Biochemist: The target is a bifunctional nuclease family protein from a Deltaproteobacteria bacterium, possibly just one domain: MMKRLELVRVRLCQRCGRGRAELRCEDGRALTVPLDPARARELSDARPVDDVRPFADLALAELGAAGLVASEVVLDVAHGHLRALVSLVRGGEPEVVACTAQEGVGLAVRGALRLYATDEALAHAAPRPDEHEGPSGPGGSETLH

The starting design is an 83-residue minibinder: MRLADAKTREGRRERLEEMRRLAERDPREFEREAREDLRELRERRGPIASARALLALGPFTDSPGYDNPDFDLDEALDIIAAA

Predicted complex (target, then binder):
């Protein structure tokens, strides 16, 4: 069963530039998606870095040029990790394409697409009470997302 | 030379590496080159194949100087090959 999500805010770590998208399910549950620095800047209200176009804007334009309409994004769990499934429609034939969770959230926010999560994704990425995300080690930290 | 022309995994890897370096060095040229690759891929293998490649290129669009130690080129290749 899938639940509608909305972006509540993007938090950005001033020290490393990494961030997270804080999402809220329609039933009140929270979901956090880790963001690399570029995605965190693109999703926050920070002014853009000069002449670099956000990936989501480029991607939406190129999908449109291919005659594809992105209609929704679903966050789910595959192989123990969050991912995003993007629904693409061409002439009424829907297709689903996978991408990273952070890229999927970017597409949904910048393109005003409906964003959903499965119950499994909500259980996997739910913020824990009182648990503080410590600094991540390079690629080796537990429970980072 | 283009993703559509790369028939082997190694050829695709080589093209993606080239595009990754270009994105860091010259984002405008990367955008032009990526559009051309995707257009050709769309024409020869269809729009879904081009969409898979497009979404696999997301990690390459970071600002100059960004270090992404978690980038997985093999995952990008797998996404493209799933078409």
């Amino acid at each position: 069963m899938m639940k509608r999500l909305e972006l509540v805010r993007v938090r950005l770590c001033q020290r490393c530039g990494r961030g997270r998208a804080e999402l809220r399910c329609e039933d009140g549950r929270a979901l956090t998606v880790p963001l690399d620095p570029a995605r965190a800047r693109e999703l926050s209200d920070a002014r853009p870095v000069d002449d670099v176009r956000p990936f989501a804007d480029l991607a939406l334009a190129e999908l449109g040029a291919a005659g594809l309409v992105a209609s929704e994004v679903v966050l789910d769990v595959a192989h123990g990790h969050l991912r995003a499934l993007v629904s693409l429609v061409r002439g009424g034939e829907p297709e689903v394409v996978a991408c990273t969770a952070q890229e999927g959230v970017g597409l949904a926010v910048r393109g005003a697409l409906r964003l959903y999560a499965t119950d499994e994704a909500l259980a996997h990425a739910a913020p824990r009470p009182d648990e503080h995300e410590g600094p991540s080690g390079p690629g080796g930290s537990e429970t980072l997302h | 030379m283009r993703l559509a022309d790369a028939k082997t995994r190694e050829g695709r890897r080589e093209r993606l590496e080239e595009m990754r370096r270009l994105a860091e060095r010259d984002p405008r040229e990367f955008e032009r080159e990526a559009r051309e690759d995707l257009r050709e891929l769309r024409e020869r293998r269809g729009p879904i194949a081009s969409a898979r490649a497009l979404l696999a290129l997301g990690p390459f669009t970071d600002s100059p100087g960004y270090d992404n130690p978690d980038f997985d080129l093999d995952e990008a290749l797998d996404i493209i090959a799933a078409a």

Where does it sit?

Structural biologist: Binder helix 3 lies against a largely hydrophobic patch including target F55, L63, L68 and V97. Helix 2 pairs with the target's charged D51, R53 and E62. All structures and outcomes here are computed by a prediction model, not measured. Each design mutates the reference, our best binder so far.

Biochemist: What does P27L+R35N+D70N do?

Structural biologist: It scores far below the start, and the model cannot place it confidently. In the reference, binder P27 touches target V52, and binder R35 pairs with target E62. Either contact could be disturbed, but the mutations cannot be separated.

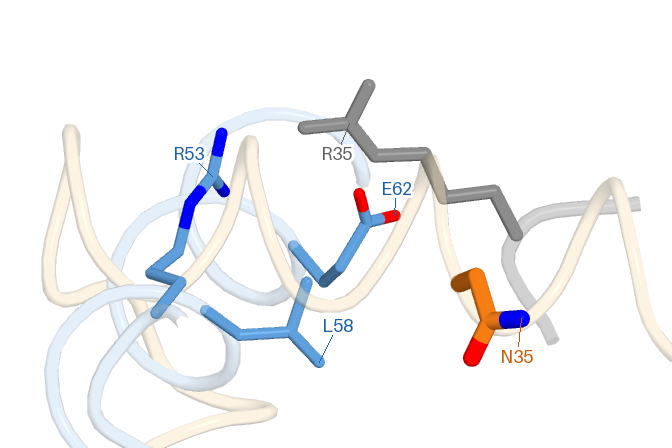
R35N overlaid on the earlier pose near target R53, L58 and E62, with the old side chain gray, the new one orange and target residues blue. Each close-up shows one of several predicted models, with close polar atoms joined by dashes; the text counts only contacts that most of the models share.

Biochemist: And E31D+A51L+L54Y?

Structural biologist: It is predicted to bind far worse, with no reliable pose. Aspartate shortens binder 31's reach toward target R53. The other mutations add bulk to helix 3, where L54 already meets target A59, E62 and L63, so crowding is plausible.

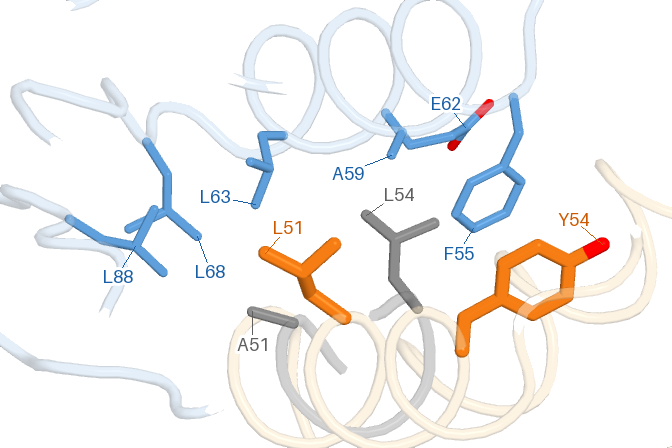
L54Y and A51L near target A59, E62, L63 and L68.

Biochemist: How about R35A+R52P+L57Y?

Structural biologist: It is far less likely to bind, by the model, which finds no convincing placement. Binder R52 rests on target V97, and a proline there probably disrupts helix 3, although the other mutations may contribute.

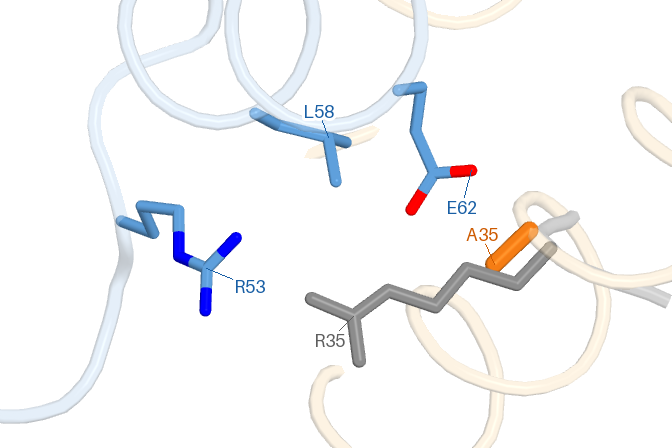
R35A overlaid on the earlier pose beside target R53, L58 and E62.

Biochemist: What happens with R35L+L55F?

Structural biologist: It scores far above the start and becomes the reference. Binder L35 gives up a salt bridge to target E62 but packs against it and L58, and removes a positive charge near target R53. Binder F55 keeps the leucine's contacts with target F55, V97 and C99, adding V86 and L107. Fuller hydrophobic packing probably helps, though neither mutation is tested alone.

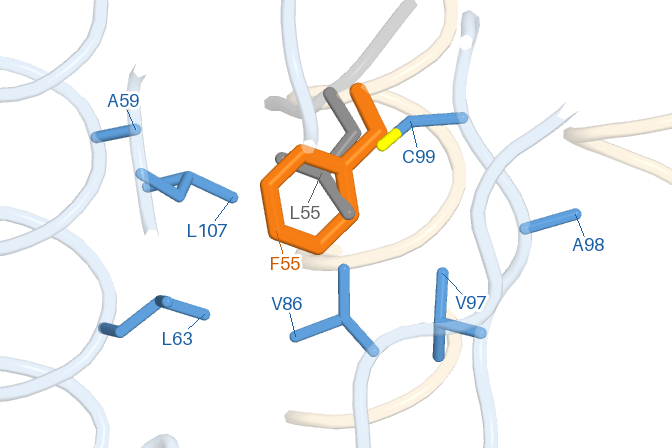
L55F among target V86, V97, C99 and L107.

Biochemist: With those carried forward, what about S50G+T61V?

Structural biologist: The pair is predicted to impair binding severely. Binder T61 hydrogen-bonds to target R39 and touches target F55; valine lacks the hydroxyl and keeps neither contact. Binder 50 has no steady partner, but glycine may loosen its helix.

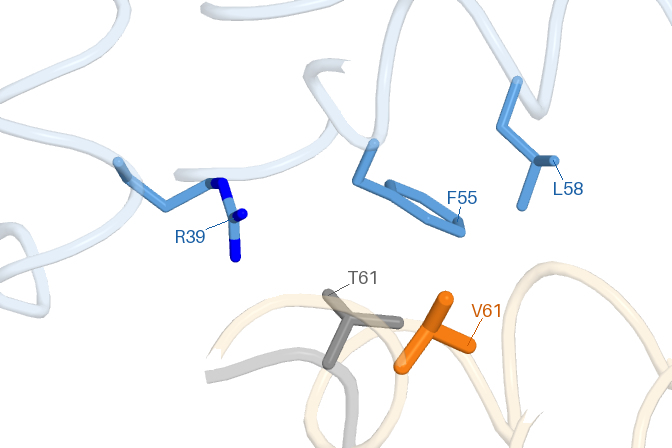
T61V near target R39, F55 and L58.

Biochemist: And A51M+F60Y?

Structural biologist: That scores far below the reference. Binder A51 only grazes the target, whereas methionine presses on target E62, L63, L68 and L88. Meanwhile binder L54 loses target L63, suggesting that the added bulk displaces a neighbor. Binder 60 has no steady contact either way.

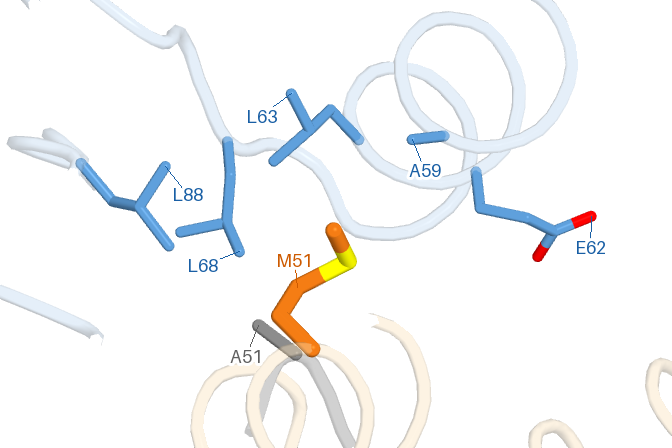
A51M beside target E62, L63, L68 and L88.

Biochemist: What about E31Q+A51M?

Structural biologist: It is predicted to bind worse. Binder Q31 trades the salt bridge with target R53 for a hydrogen bond to its backbone. With methionine at 51, binder L54 again loses target L63, which fits the crowding idea.

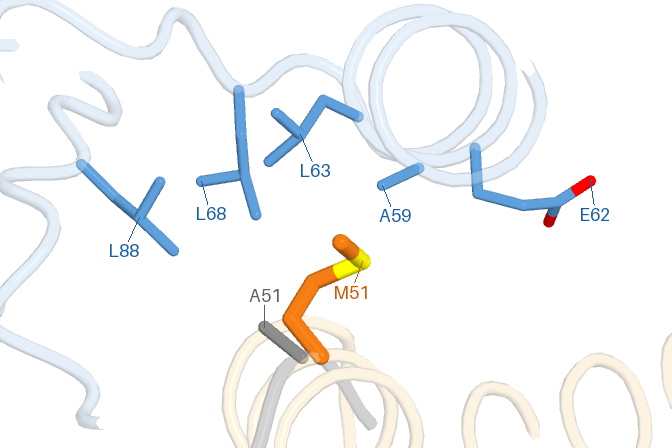
A51M near target E62, L63 and L88.

Biochemist: How does F30W+E31Q+S63G fare?

Structural biologist: It scores below the reference. Binder W30 only brushes target F55, Q31 again bonds to the backbone of target R53, and the binder's loop position 63 has no steady partner. Binder I79 loses target A98, but no single cause emerges.

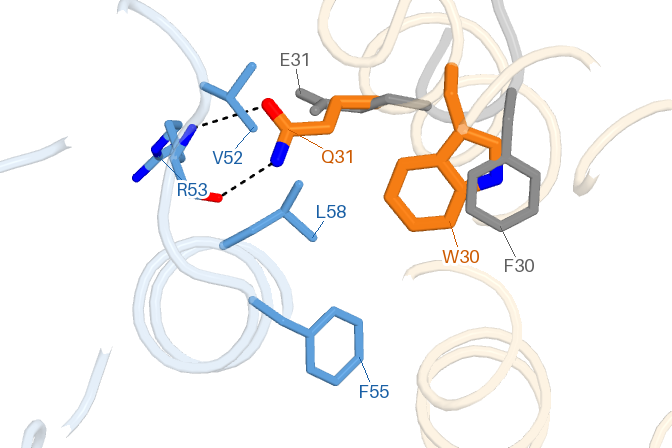
E31Q and F30W near target V52, R53, F55 and L58.

Biochemist: And E31Q+D62V?

Structural biologist: It scores about level with the reference, which stays. Binder V62 still touches target A38, losing a hydrogen bond to its backbone but also a likely repulsion from target D36. Binder Q31 contacts target V52, L58 and the R53 backbone. The salt bridge at 31 seems dispensable in this combination.

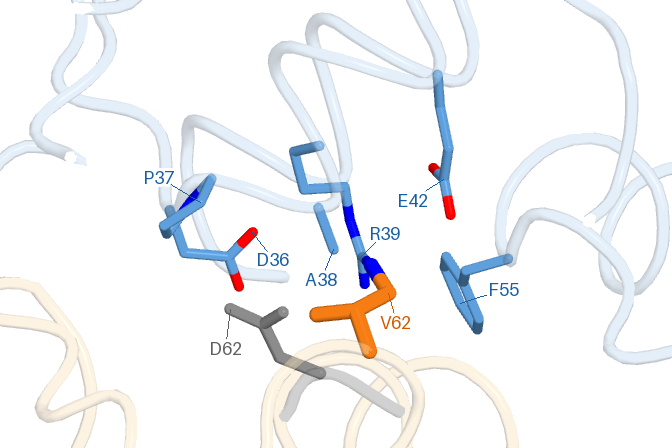
D62V near target D36, P37, A38 and R39.

Biochemist: What does L54N+D70K do?

Structural biologist: It is predicted to diminish binding sharply, leaving no trustworthy pose. Binder L54 sits against target F55, A59 and L63, a nonpolar setting that should suit asparagine poorly. Binder D70 only skims target H81, though reversing its charge could matter too.

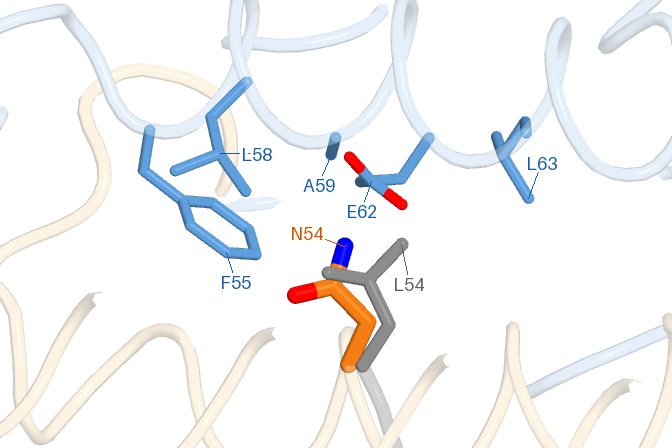
L54N overlaid on the earlier pose among target F55, A59 and L63.

Biochemist: And E31I+F55L?

Structural biologist: It is far less likely to bind, by the model, and its placement is uncertain. Isoleucine cannot form a salt bridge with target R53, and leucine removes the ring reaching target V86 and L107. The start docks with leucine at 55, so that reversal may not explain everything.

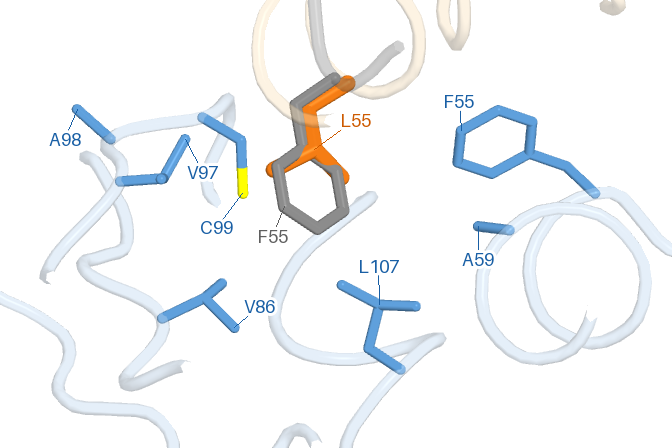
F55L among target F55, V86, V97 and L107.

Biochemist: How about R39Q+I48A?

Structural biologist: It scores far below the reference, without a dependable pose. The binder's own R39 pairs with target E62, and its I48 covers target L68 and E95. The mutations remove a charge and most of a hydrophobic side chain, and either could be costly.

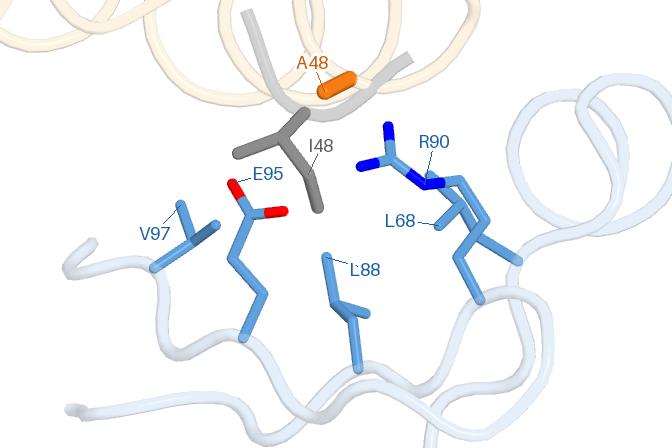
I48A near target L68, L88 and E95.

Biochemist: What about I48Q+A51N+E75G?

Structural biologist: It is predicted to bind far worse. The pose shifts: binder Q48 keeps target E95 but not L68, N51 meets target L88, and P47 leaves target L68 and R90. Polar amides probably suit this leucine-rich patch badly. Binder G75 also loses the glutamate's faint contact with target T100.

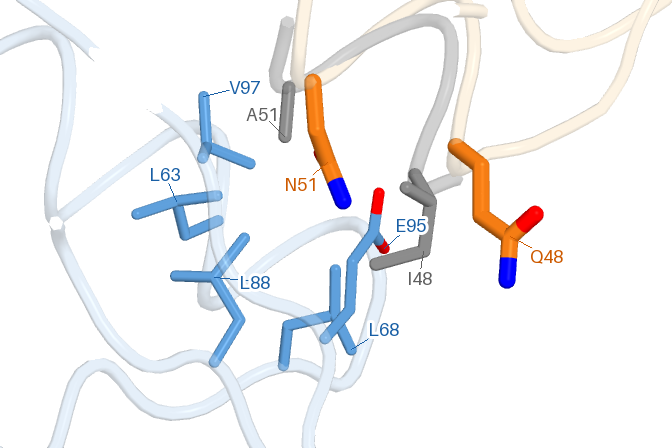
A51N and I48Q near target L63, L68, L88 and E95.

Biochemist: And I48L+P64A+F71E?

Structural biologist: This is predicted to boost binding, and it becomes the reference. Binder L48 stays hydrophobic and keeps target E95, though not L68. Positions 64 and 71 have no steady partners before or after. Elsewhere, binder F55 gains target L63, while binder D62 gains target P37 and a hydrogen bond to the target R39 backbone. The fit may shift subtly, but no one mutation can be credited.

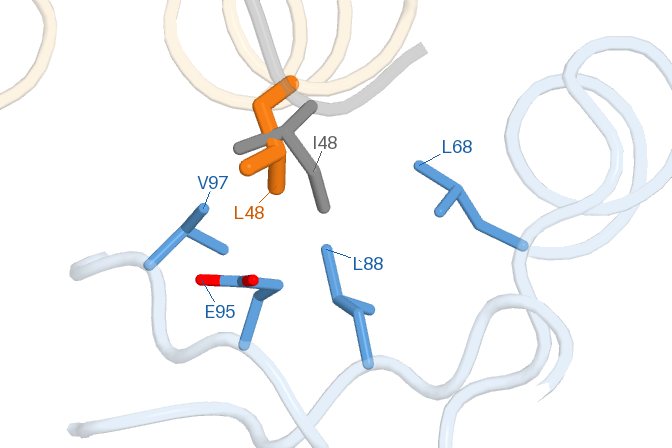
I48L near target L68, L88, E95 and V97.

Biochemist: On that background, what does L38A+S63G+D74E do?

Structural biologist: It scores below the new reference. None of these positions holds a steady target contact, yet binder F55 loses target F55, and binder D62 loses target P37 and A38. The effect is presumably indirect, perhaps through the binder's own packing or flexibility.

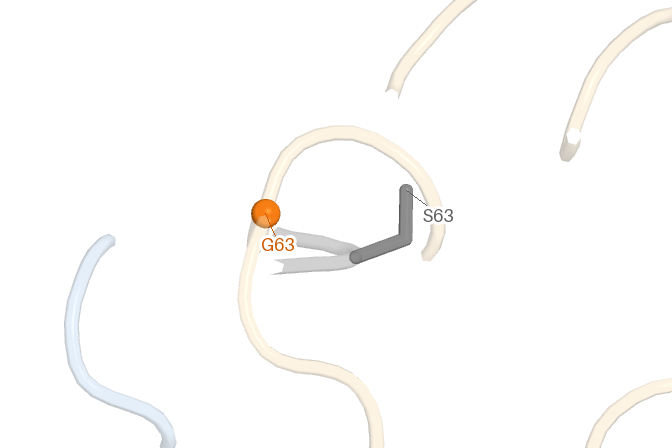
S63G, with no target residue close enough to be drawn.

Biochemist: And S50G+P59A?

Structural biologist: The model predicts much worse binding. Binder G50 loses the serine's light touch on target A66. Binder A59 gains a backbone hydrogen bond to target E103, which the proline only grazes. However, binder T61 loses its bond to target R39, and binder D62 comes near the like-charged target E103. Helix 3 may sit differently.

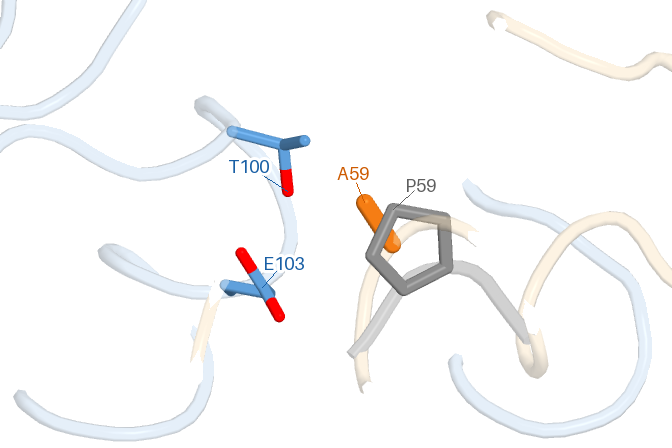
P59A near target T100 and E103.

Biochemist: How does E31Q+S50G+A51M fare?

Structural biologist: It scores far below the reference. Binder Q31 again bonds to the target R53 backbone, and M51 meets target E62 and L63, while binder L54 and F55 both lose target L63. The drop exceeds that of E31Q+A51M, hinting that glycine at 50 hurts, although the references differ.

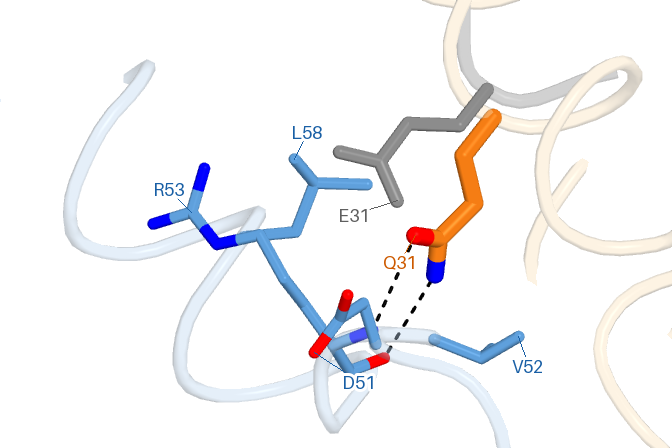
E31Q near target V52, R53 and L58.

Biochemist: What about F30W+D62V?

Structural biologist: It is predicted to impair binding. The pose shifts, and binder W30 merely grazes target L58. In this reference, binder D62 touches target D36, P37 and A38, hydrogen-bonds to the target backbone and forms a salt bridge with target R39. Valine keeps none of that. D62 may matter more here than earlier, or the tryptophan may be responsible.

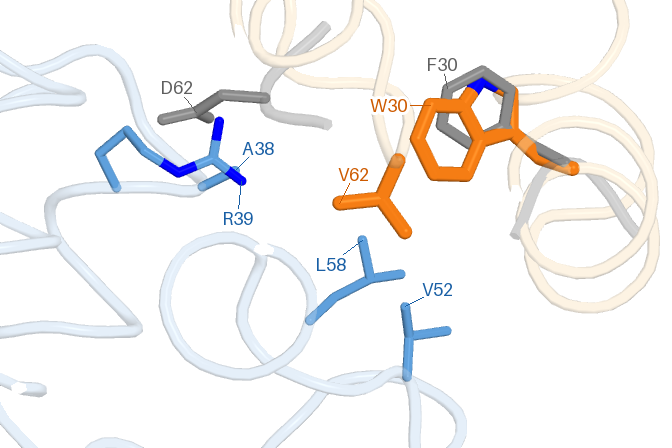
D62V and F30W near target A38, R39, V52 and L58, with the old binder overlaid on the new pose.

Biochemist: And A51L+E71D?

Structural biologist: It is far less likely to bind, by the model, which settles on no clear pose. Binder E71 has no steady partner and stays acidic. That points toward leucine overfilling the space between binder 51 and target L63, L68, L88 and V97.

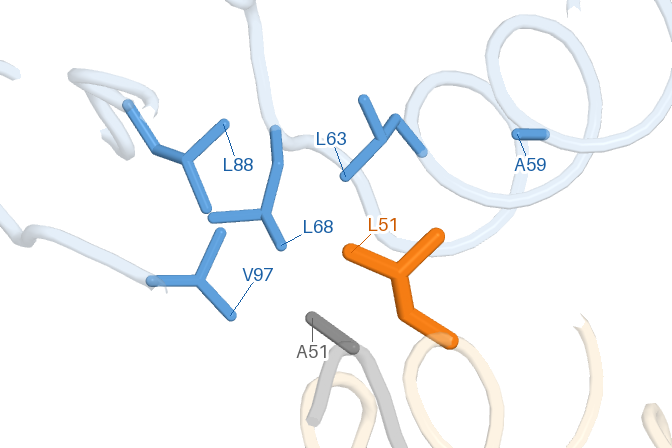
A51L among target L63, L68, L88 and V97.

Biochemist: Which design is best overall?

Structural biologist: The one carrying R35L+I48L+L55F+P64A+F71E, which scores far above the start and has a confidently predicted interface: MRLADAKTREGRRERLEEMRRLAERDPREFEREALEDLRELRERRGPLASARALFALGPFTDSAGYDNPDEDLDEALDIIAAA

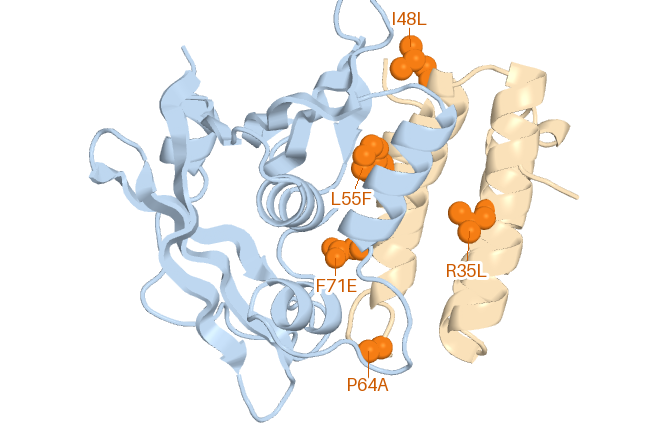
The final complex, with the target pale blue, the binder pale orange and side chains that differ from the start as orange spheres.

Biochemist: So what does this target want from a binder?

Structural biologist: The predictions favor a hydrophobic core on helix 3: phenylalanine at binder 55 against target F55, L63, V97, C99 and L107, leucine at 54, a branched nonpolar residue at 48, and a small alanine at 51. On helix 2, they favor leucine at 35 against target L58 and E62.

At the edges, the favored design has binder T61 and D62 bonding to target R39, and salt bridges from binder R28, E31 and E75 to target D51, R53 and R83, respectively. Glutamine at 31 with valine at 62 is tolerated in one background.

The predictions argue against larger side chains at binder 51, polar ones at 48 or 54, glycine at 50 or 63, proline at 52 and tryptophan at 30. Because the mutations always come in groups, each of these preferences is an inference.